Reshaping an antibody Fv against a DUF7513 protein

The target, a DUF7513 domain-containing protein from Halanaeroarchaeum (possibly just one domain of it): MTNSFLFGIGFRSKTPSFDPDQEIELMVTGKTDEGYIARVGDSILHIEDAPGGAVDTRIRARVIDFDDETHRGTARYIETIGESSF

The starting antibody Fv: VH: EVQLQQSGGELAKPGASVKMSCKSSGYTSTNNFMHWAKQAAGAGLEWIGYINPDIGIIAYNAAFKGKATLAADKSSSTAYMAAAALTSEDSAVYYCARQGDDGYLYWGQGTTLTVSS VL: DVLMTQAPLTLPVSLGDQASISCRSSQALLYSEGNTYLEWYLQKPGQSPALLIYKASNRASGVPDRFSGSGSGTDFTLKISRVEAEDLGVYYCFQLQYSPYTFGGGTKLEIK

Computed backbone of the complex, before any changes:
Amino acid sequence: MTNSFLFGIGFRSKTPSFDPDQEIELMVTGKTDEGYIARVGDSILHIEDAPGGAVDTRIRARVIDFDDETHRGTARYIETIGESSF
Amino acid sequence: EVQLQQSGGELAKPGASVKMSCKSSGYTSTNNFMHWAKQAAGAGLEWIGYINPDIGIIAYNAAFKGKATLAADKSSSTAYMAAAALTSEDSAVYYCARQGDDGYLYWGQGTTLTVSS
Amino acid sequence: DVLMTQAPLTLPVSLGDQASISCRSSQALLYSEGNTYLEWYLQKPGQSPALLIYKASNRASGVPDRFSGSGSGTDFTLKISRVEAEDLGVYYCFQLQYSPYTFGGGTKLEIK
């Protein structure tokens, strides 16, 4: 075990985890053949129901599911907060 | 070793808003999650949420949705929490907390908010 | 939400006694990548909380070895083998396995 790894609250900084029904704010970072995605560190959420032109917008979304082993999940778009800045 | 310096105490009237700050200093952690917690007088601690501006994520405890707003300014290493539509139930000490690269959690000294008529 | 229940609420002890504080979660804190994200904090009067134990059983740097954490699933325990005057304060358990992250209600350690 190395002391360089984070313990406690910050452990998930590279692969953040999400729970169903959690509301989060994130940036839509891309679009694939299957729809919009948000990359959060090394975790990826597929964004359902995002409006056209969503890439590079900050949105509020509700998590539908998330797999801690693959660090992949889905979330449903709720509303656009703005175009940038956290 | 990370140090967190929070802004000074606030006295506010019901219905007002406040914005408090939490400035990081010392060596920079690769973990940029900043957490916020509330501790009302004579009560325990409640987790409010976190922000990480490097990876573009904010999460809220549903109990604070619409009450608390988190923000950060990376250029000044400062995180912010705003609270709106204040009531006496918002009177509390508010803490920020951040994990350092050594794996330990560092807490700010707390900002006391008093809401009274 | 995962409810964290601590017992006892108040724990009066004499200096040198062993103290034991219980924390029970309303649902199991299952291993994620080999870890149980359960922490223990001490808040001394007038101070911010300070980390004692992380991942259920690991002492934070600088924490005396008289503090030990144990447990898994829904049942967790903090033990102090010989209470000293500097141990006075309120102890909190905290889970960060499942959002929203939640604290126990606290256990006040008092010297008789």

In the starting model, VH Ile55 and VH Ile57 cover a hydrophobic patch formed by the target's Pro16, Phe18, Ile24 and Val40, while VH Ile58 pairs backbones with target Glu25. Other loops reach the target's Phe7 to Ser13 stretch and its Asp19 and Gln22.

Binder residues always carry VH or VL, and the rest belong to the target. Numbering is sequential along each chain. All structures and outcomes here are computed predictions, not measurements. Each mutant is built on the current lead, initially the starting Fv.

1. VH A59V versus the current lead: predicted to bind more weakly. The alanine only grazes target Gln22, Glu23 and Ile24. Valine settles against Ile24, but the pose shifts and VH Ile57 loses that same partner. VL Ser99 gains a hydrogen bond to Gln22, apparently too little to compensate.

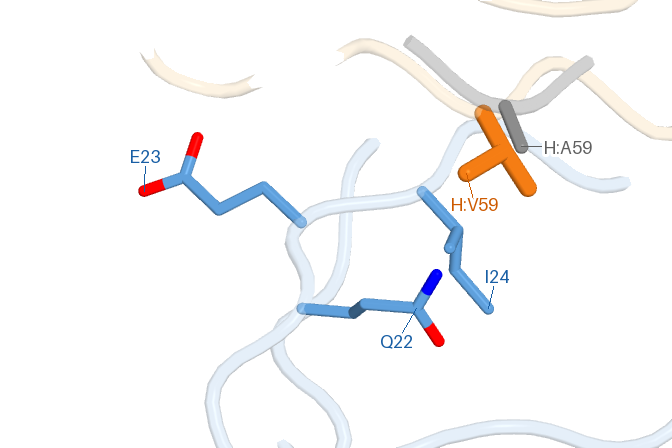
VH A59V beside target Gln22, Glu23 and Ile24, with the old side chain in gray, the new one in orange and target residues in blue. Throughout, dashed lines are the polar contacts of just the one model drawn; the discussion ignores those that don't recur across predictions.

2. The short version for VH D102R: much worse predicted binding. The aspartate merely brushes target Asn3, yet with arginine the model cannot place the Fv reliably. Reversed charge or added bulk may be responsible, but so faint a contact does not explain the drop.

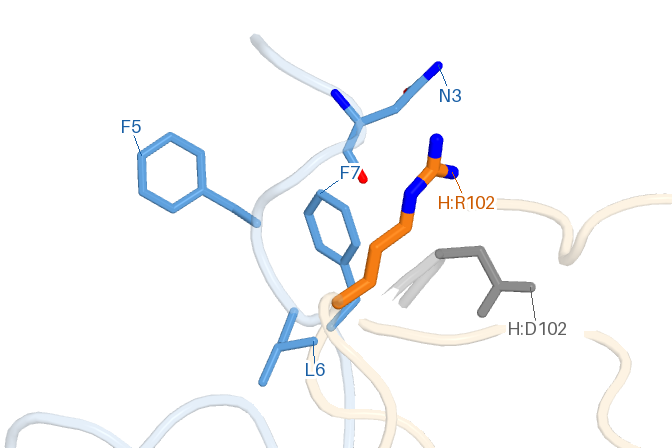
VH D102R overlaid on the earlier pose, near target Asn3, Phe5, Leu6 and Phe7.

3. According to the structural model, VH F33P + VH D101E + VL Y37D + VL Y101L sharply decreases binding. In the lead, VH Phe33 rests on target Ser13 and VL Tyr37 on Phe11, while the other two positions make little or no contact. No dependable pose emerges. Removing two contacting rings is a plausible cause, though no swap can be singled out.

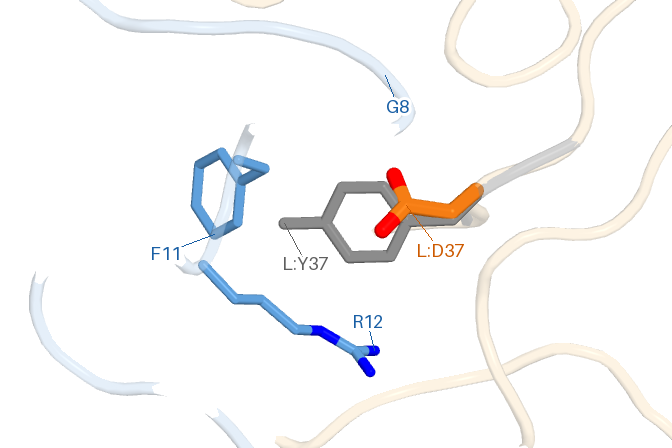
VL Y37D overlaid on the earlier pose, near target Gly8, Phe11 and Arg12.

4. With VL Y98K introduced, predicted affinity holds about steady. Tyrosine and lysine both just skim target Asp19, and the new positive charge forms no salt bridge with it. The swap is not kept.

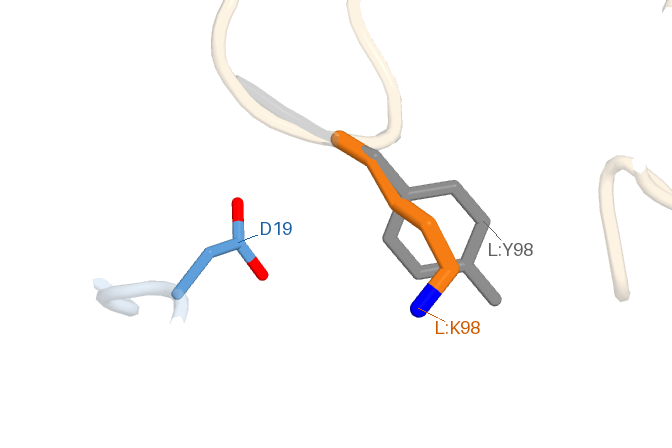
VL Y98K beside target Asp19.

5. VH Y50F versus the current lead: weaker in the prediction. The tyrosine lightly touches target Phe18 and Gln22, and phenylalanine leaves the pose uncertain. Only a hydroxyl separates the two, suggesting a polar role that the starting contacts do not reveal.

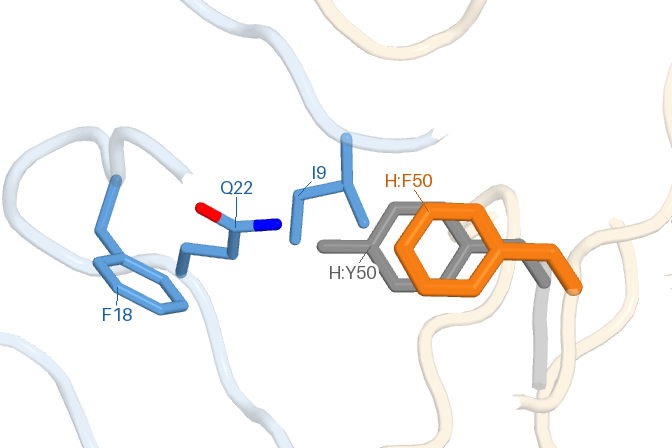
VH Y50F with target Ile9, Phe18 and Gln22.

6. The short version for VH D102G + VL L96I: binding is expected to be far worse. The lead has VL Leu96 against target Ile9 and VH Asp102 at the edge of Asn3, whereas the mutant cannot be placed with confidence. Both mutants lacking this aspartate fare badly, hinting that it matters, although the differently branched isoleucine could also contribute.

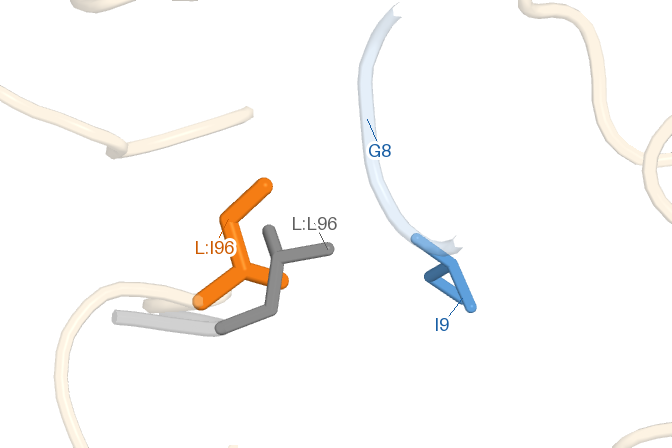
VL L96I overlaid on the earlier pose, near target Gly8 and Ile9.

7. According to the structural model, VH N31D + VL S99F increases binding. Where the asparagine has only glancing contacts, VH Asp31 hydrogen-bonds to the side chain and backbone of target Ser13 and meets Leu6. VL Phe99 keeps the serine's backbone hydrogen bond to Asp19 and its contact with Gln22, adding packing against Asp19. The pose shifts, separating VH Ile57 from Ile24 and VH Lys65 from the similarly charged Arg62. Either swap could be helping, and both enter the current lead.

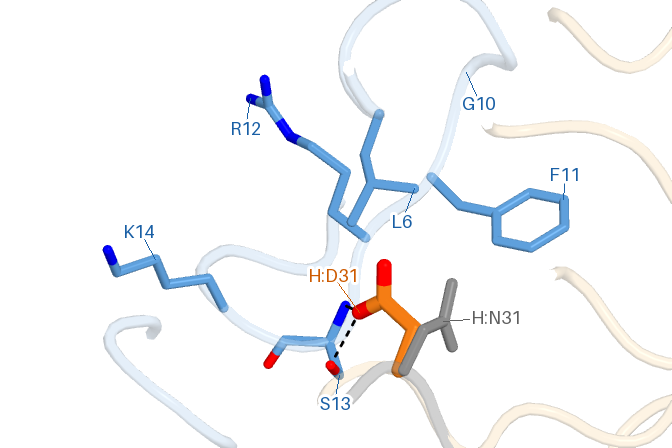
VH N31D among target Leu6, Phe11, Arg12, Ser13 and Lys14.

8. With VL E33D introduced, predicted affinity falls. Glutamate just reaches target Arg12, while the shorter aspartate makes no lasting contact. In the shifted pose, VL Tyr31 meets Arg12, but VH Asp31 loses its bond to the Ser13 backbone, VH Phe33 leaves Phe11 and VH Ile55 leaves Ser13. These indirect losses probably account for the decline.

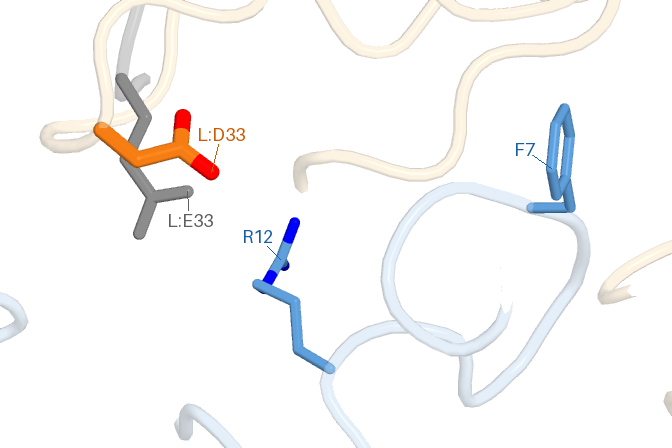
VL E33D with target Phe7 and Arg12.

9. VH G103A + VL L96F versus the current lead: weaker computed binding. The glycine's faint contact with target Leu6 disappears with alanine. VL Leu96 lies against Phe11 in this lead, and phenylalanine does the same. The extra bulk finds no new partner, but the contacts do not clearly explain the loss.

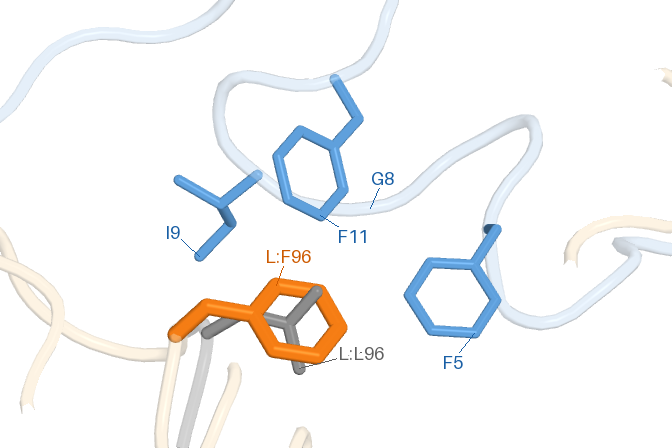
VL L96F with target Phe5, Gly8, Ile9 and Phe11.

10. The short version for VL Y31H: better predicted binding. The tyrosine has no consistent partner, whereas histidine sits against target Ile9. Elsewhere, VH Gln99 gains a hydrogen bond to the backbone of Ser4. The smaller ring may accommodate the target's N-terminal stretch more easily, and the swap is carried forward.

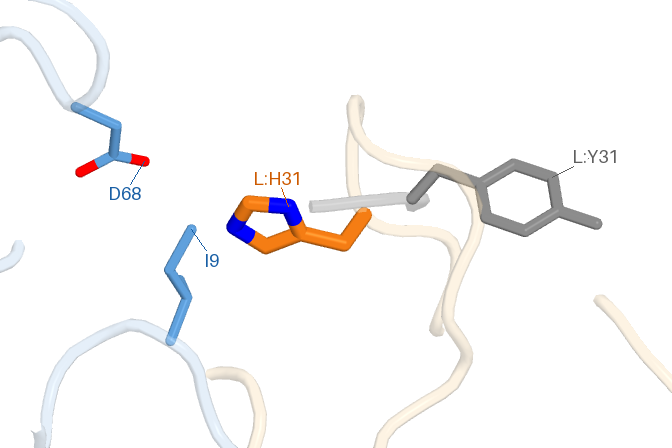
VL Y31H with target Ile9 and Asp68.

11. According to the structural model, VH G56I + VH A59R + VH Q99L + VL Y101F greatly decreases binding. In the lead, the VH Gly56 backbone bonds to target Arg58, VH Gln99 engages Ser4 and Phe5, and VL Tyr101 meets Phe11. The mutant yields no trustworthy pose. Losing glycine's flexibility or glutamine's amide could hurt, as could enlarging VH Ala59 again, but the effects cannot be separated.

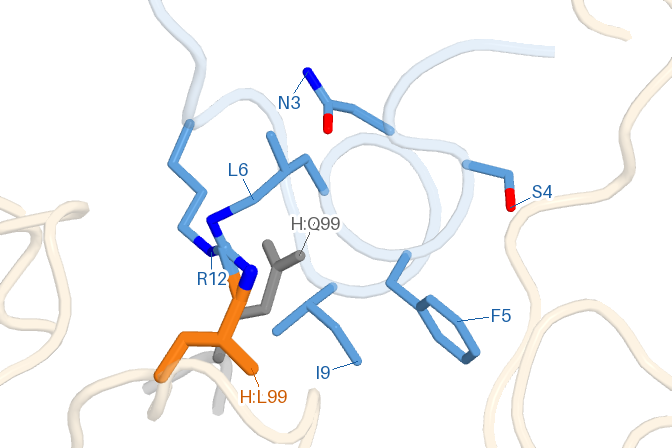
VH Q99L near target Ser4, Phe5, Leu6 and Arg12.

12. With VL Y98G + VL F99Y introduced, modelled affinity falls. VL position 98 still only skims target Asp19. VL Tyr99 packs against Asp21 as well as Asp19 and Gln22, but loses the backbone hydrogen bond to Asp19. VH Gln99 also gives up its bond to Ser4, while VH Asp31 gains contact with Arg12. The lost bonds may outweigh the added packing, perhaps because glycine loosens the loop.

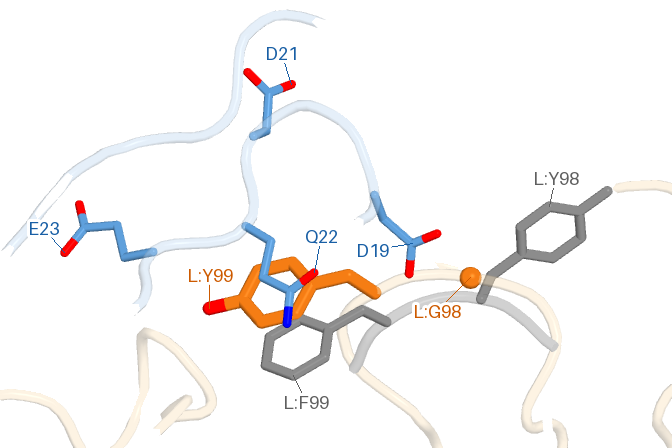
VL Y98G + VL F99Y beside target Asp19, Asp21, Gln22 and Glu23.

13. VH P53A + VH I55F + VH I57L + VH L105I versus the current lead: predicted to be stronger. VH Ala53 retains proline's contact with target Phe86. VH Phe55 keeps Pro16 and Val40 and trades Ser13 for Gly41, while VH Leu57 adds Ile24 to Phe18 and Val40. VH Ile105 leans on Phe11, where leucine only brushes Leu6. Elsewhere, packing grows around Arg12 and Pro16, although two hydrogen bonds to Ser13 and the VH Tyr50 contact with Phe11 vanish. A better hydrophobic fit seems likely, and all four swaps join the lead together.

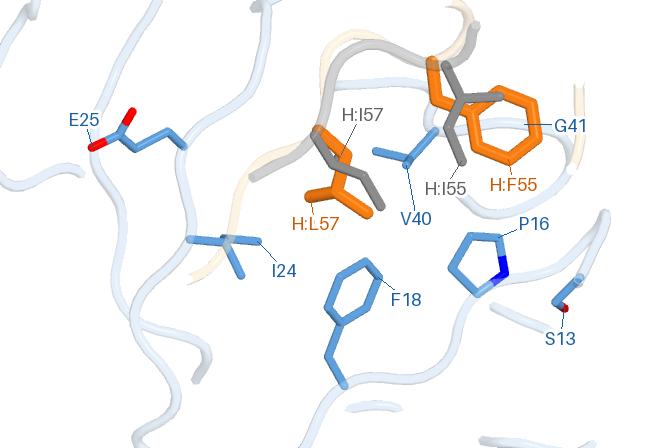
VH I55F + VH I57L with target Pro16, Phe18, Ile24, Val40 and Gly41.

14. The short version for VH N32K + VH H35I: worse expected binding. VH Asn32 contacts target Arg12 and VH His35 contacts Phe11, but neither replacement holds a partner. Arg12 also loses its packing with VH Asp31 and VH Gln99, though VL Leu96 picks up Phe7. Lysine may repel the arginine, and isoleucine may suit Phe11 less well than a flat ring does.

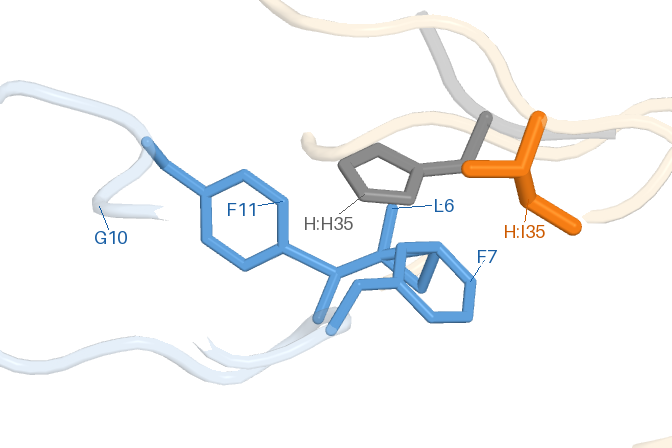
VH H35I with target Leu6, Phe7, Gly10 and Phe11.

15. According to the structural model, VH F55P + VH G103R decreases binding by a wide margin. The pose shifts, and VH position 55 abandons target Pro16, Val40 and Gly41 for Thr29. VH Arg103 lies along Phe7 and Ile9, where glycine hardly reaches the target. Other contacts appear too, but VH Phe33 loses its packing with Phe11, VH Asp31 its packing with Arg12, and VH Tyr50 its hydrogen bond to Gln22. The new arrangement seems a poor substitute for covering the hydrophobic patch.

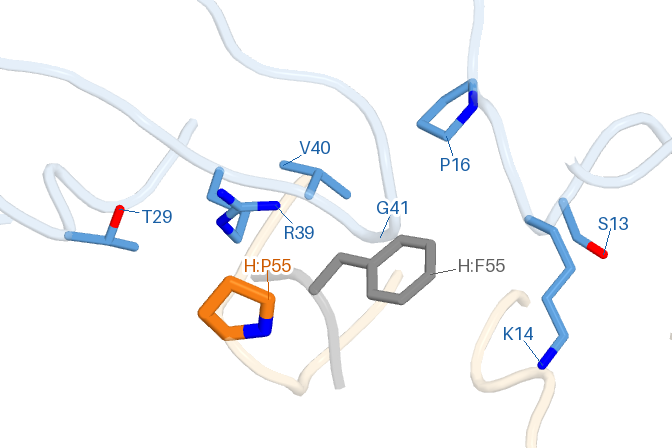
VH F55P with target Pro16, Thr29, Val40 and Gly41.

The best design overall is mutant 13, predicted to bind far better than the start and modelled with a confident interface. It carries VH N31D + VH P53A + VH I55F + VH I57L + VH L105I + VL Y31H + VL S99F.

Its sequence: VH: EVQLQQSGGELAKPGASVKMSCKSSGYTSTDNFMHWAKQAAGAGLEWIGYINADFGLIAYNAAFKGKATLAADKSSSTAYMAAAALTSEDSAVYYCARQGDDGYIYWGQGTTLTVSS VL: DVLMTQAPLTLPVSLGDQASISCRSSQALLHSEGNTYLEWYLQKPGQSPALLIYKASNRASGVPDRFSGSGSGTDFTLKISRVEAEDLGVYYCFQLQYFPYTFGGGTKLEIK

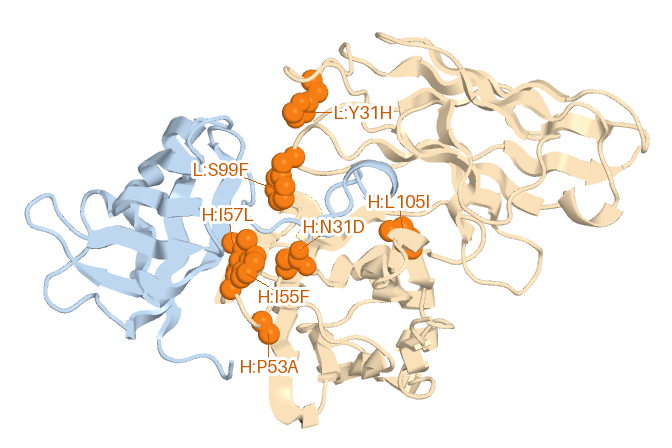
The whole final complex, with the target in pale blue, the binder in pale orange and side chains that differ from the start as orange spheres.

So what does this target want? The predictions favor hydrophobic cover in two places. VH Phe55 and VH Leu57 span target Pro16, Phe18, Ile24 and Val40, while VH Phe33, VH His35, VH Gln99, VH Ile105 and VL Leu96 surround target Phe11. Nearby, VL Tyr37 covers Gly8 and Ile9. Histidine is favored over tyrosine at VL position 31, although its Ile9 contact does not persist in the final model.

They also favor polar anchors around that packing. VH Asp31 forms a salt bridge with target Arg12, VH Tyr50 hydrogen-bonds to Gln22, and the backbones of VH Gly56, VH Ile58 and VL Phe99 bond to Arg58, Glu25 and Asp19 respectively.

Single swaps argue against valine at VH position 59, arginine at VH position 102, removing the VH Tyr50 hydroxyl and shortening VL Glu33. Combined swaps warn, less specifically, against replacing contacting rings with proline or putting lysine beside target Arg12. Even a residue with little direct contact can matter in these predictions, so judge each swap by what happens across the whole interface.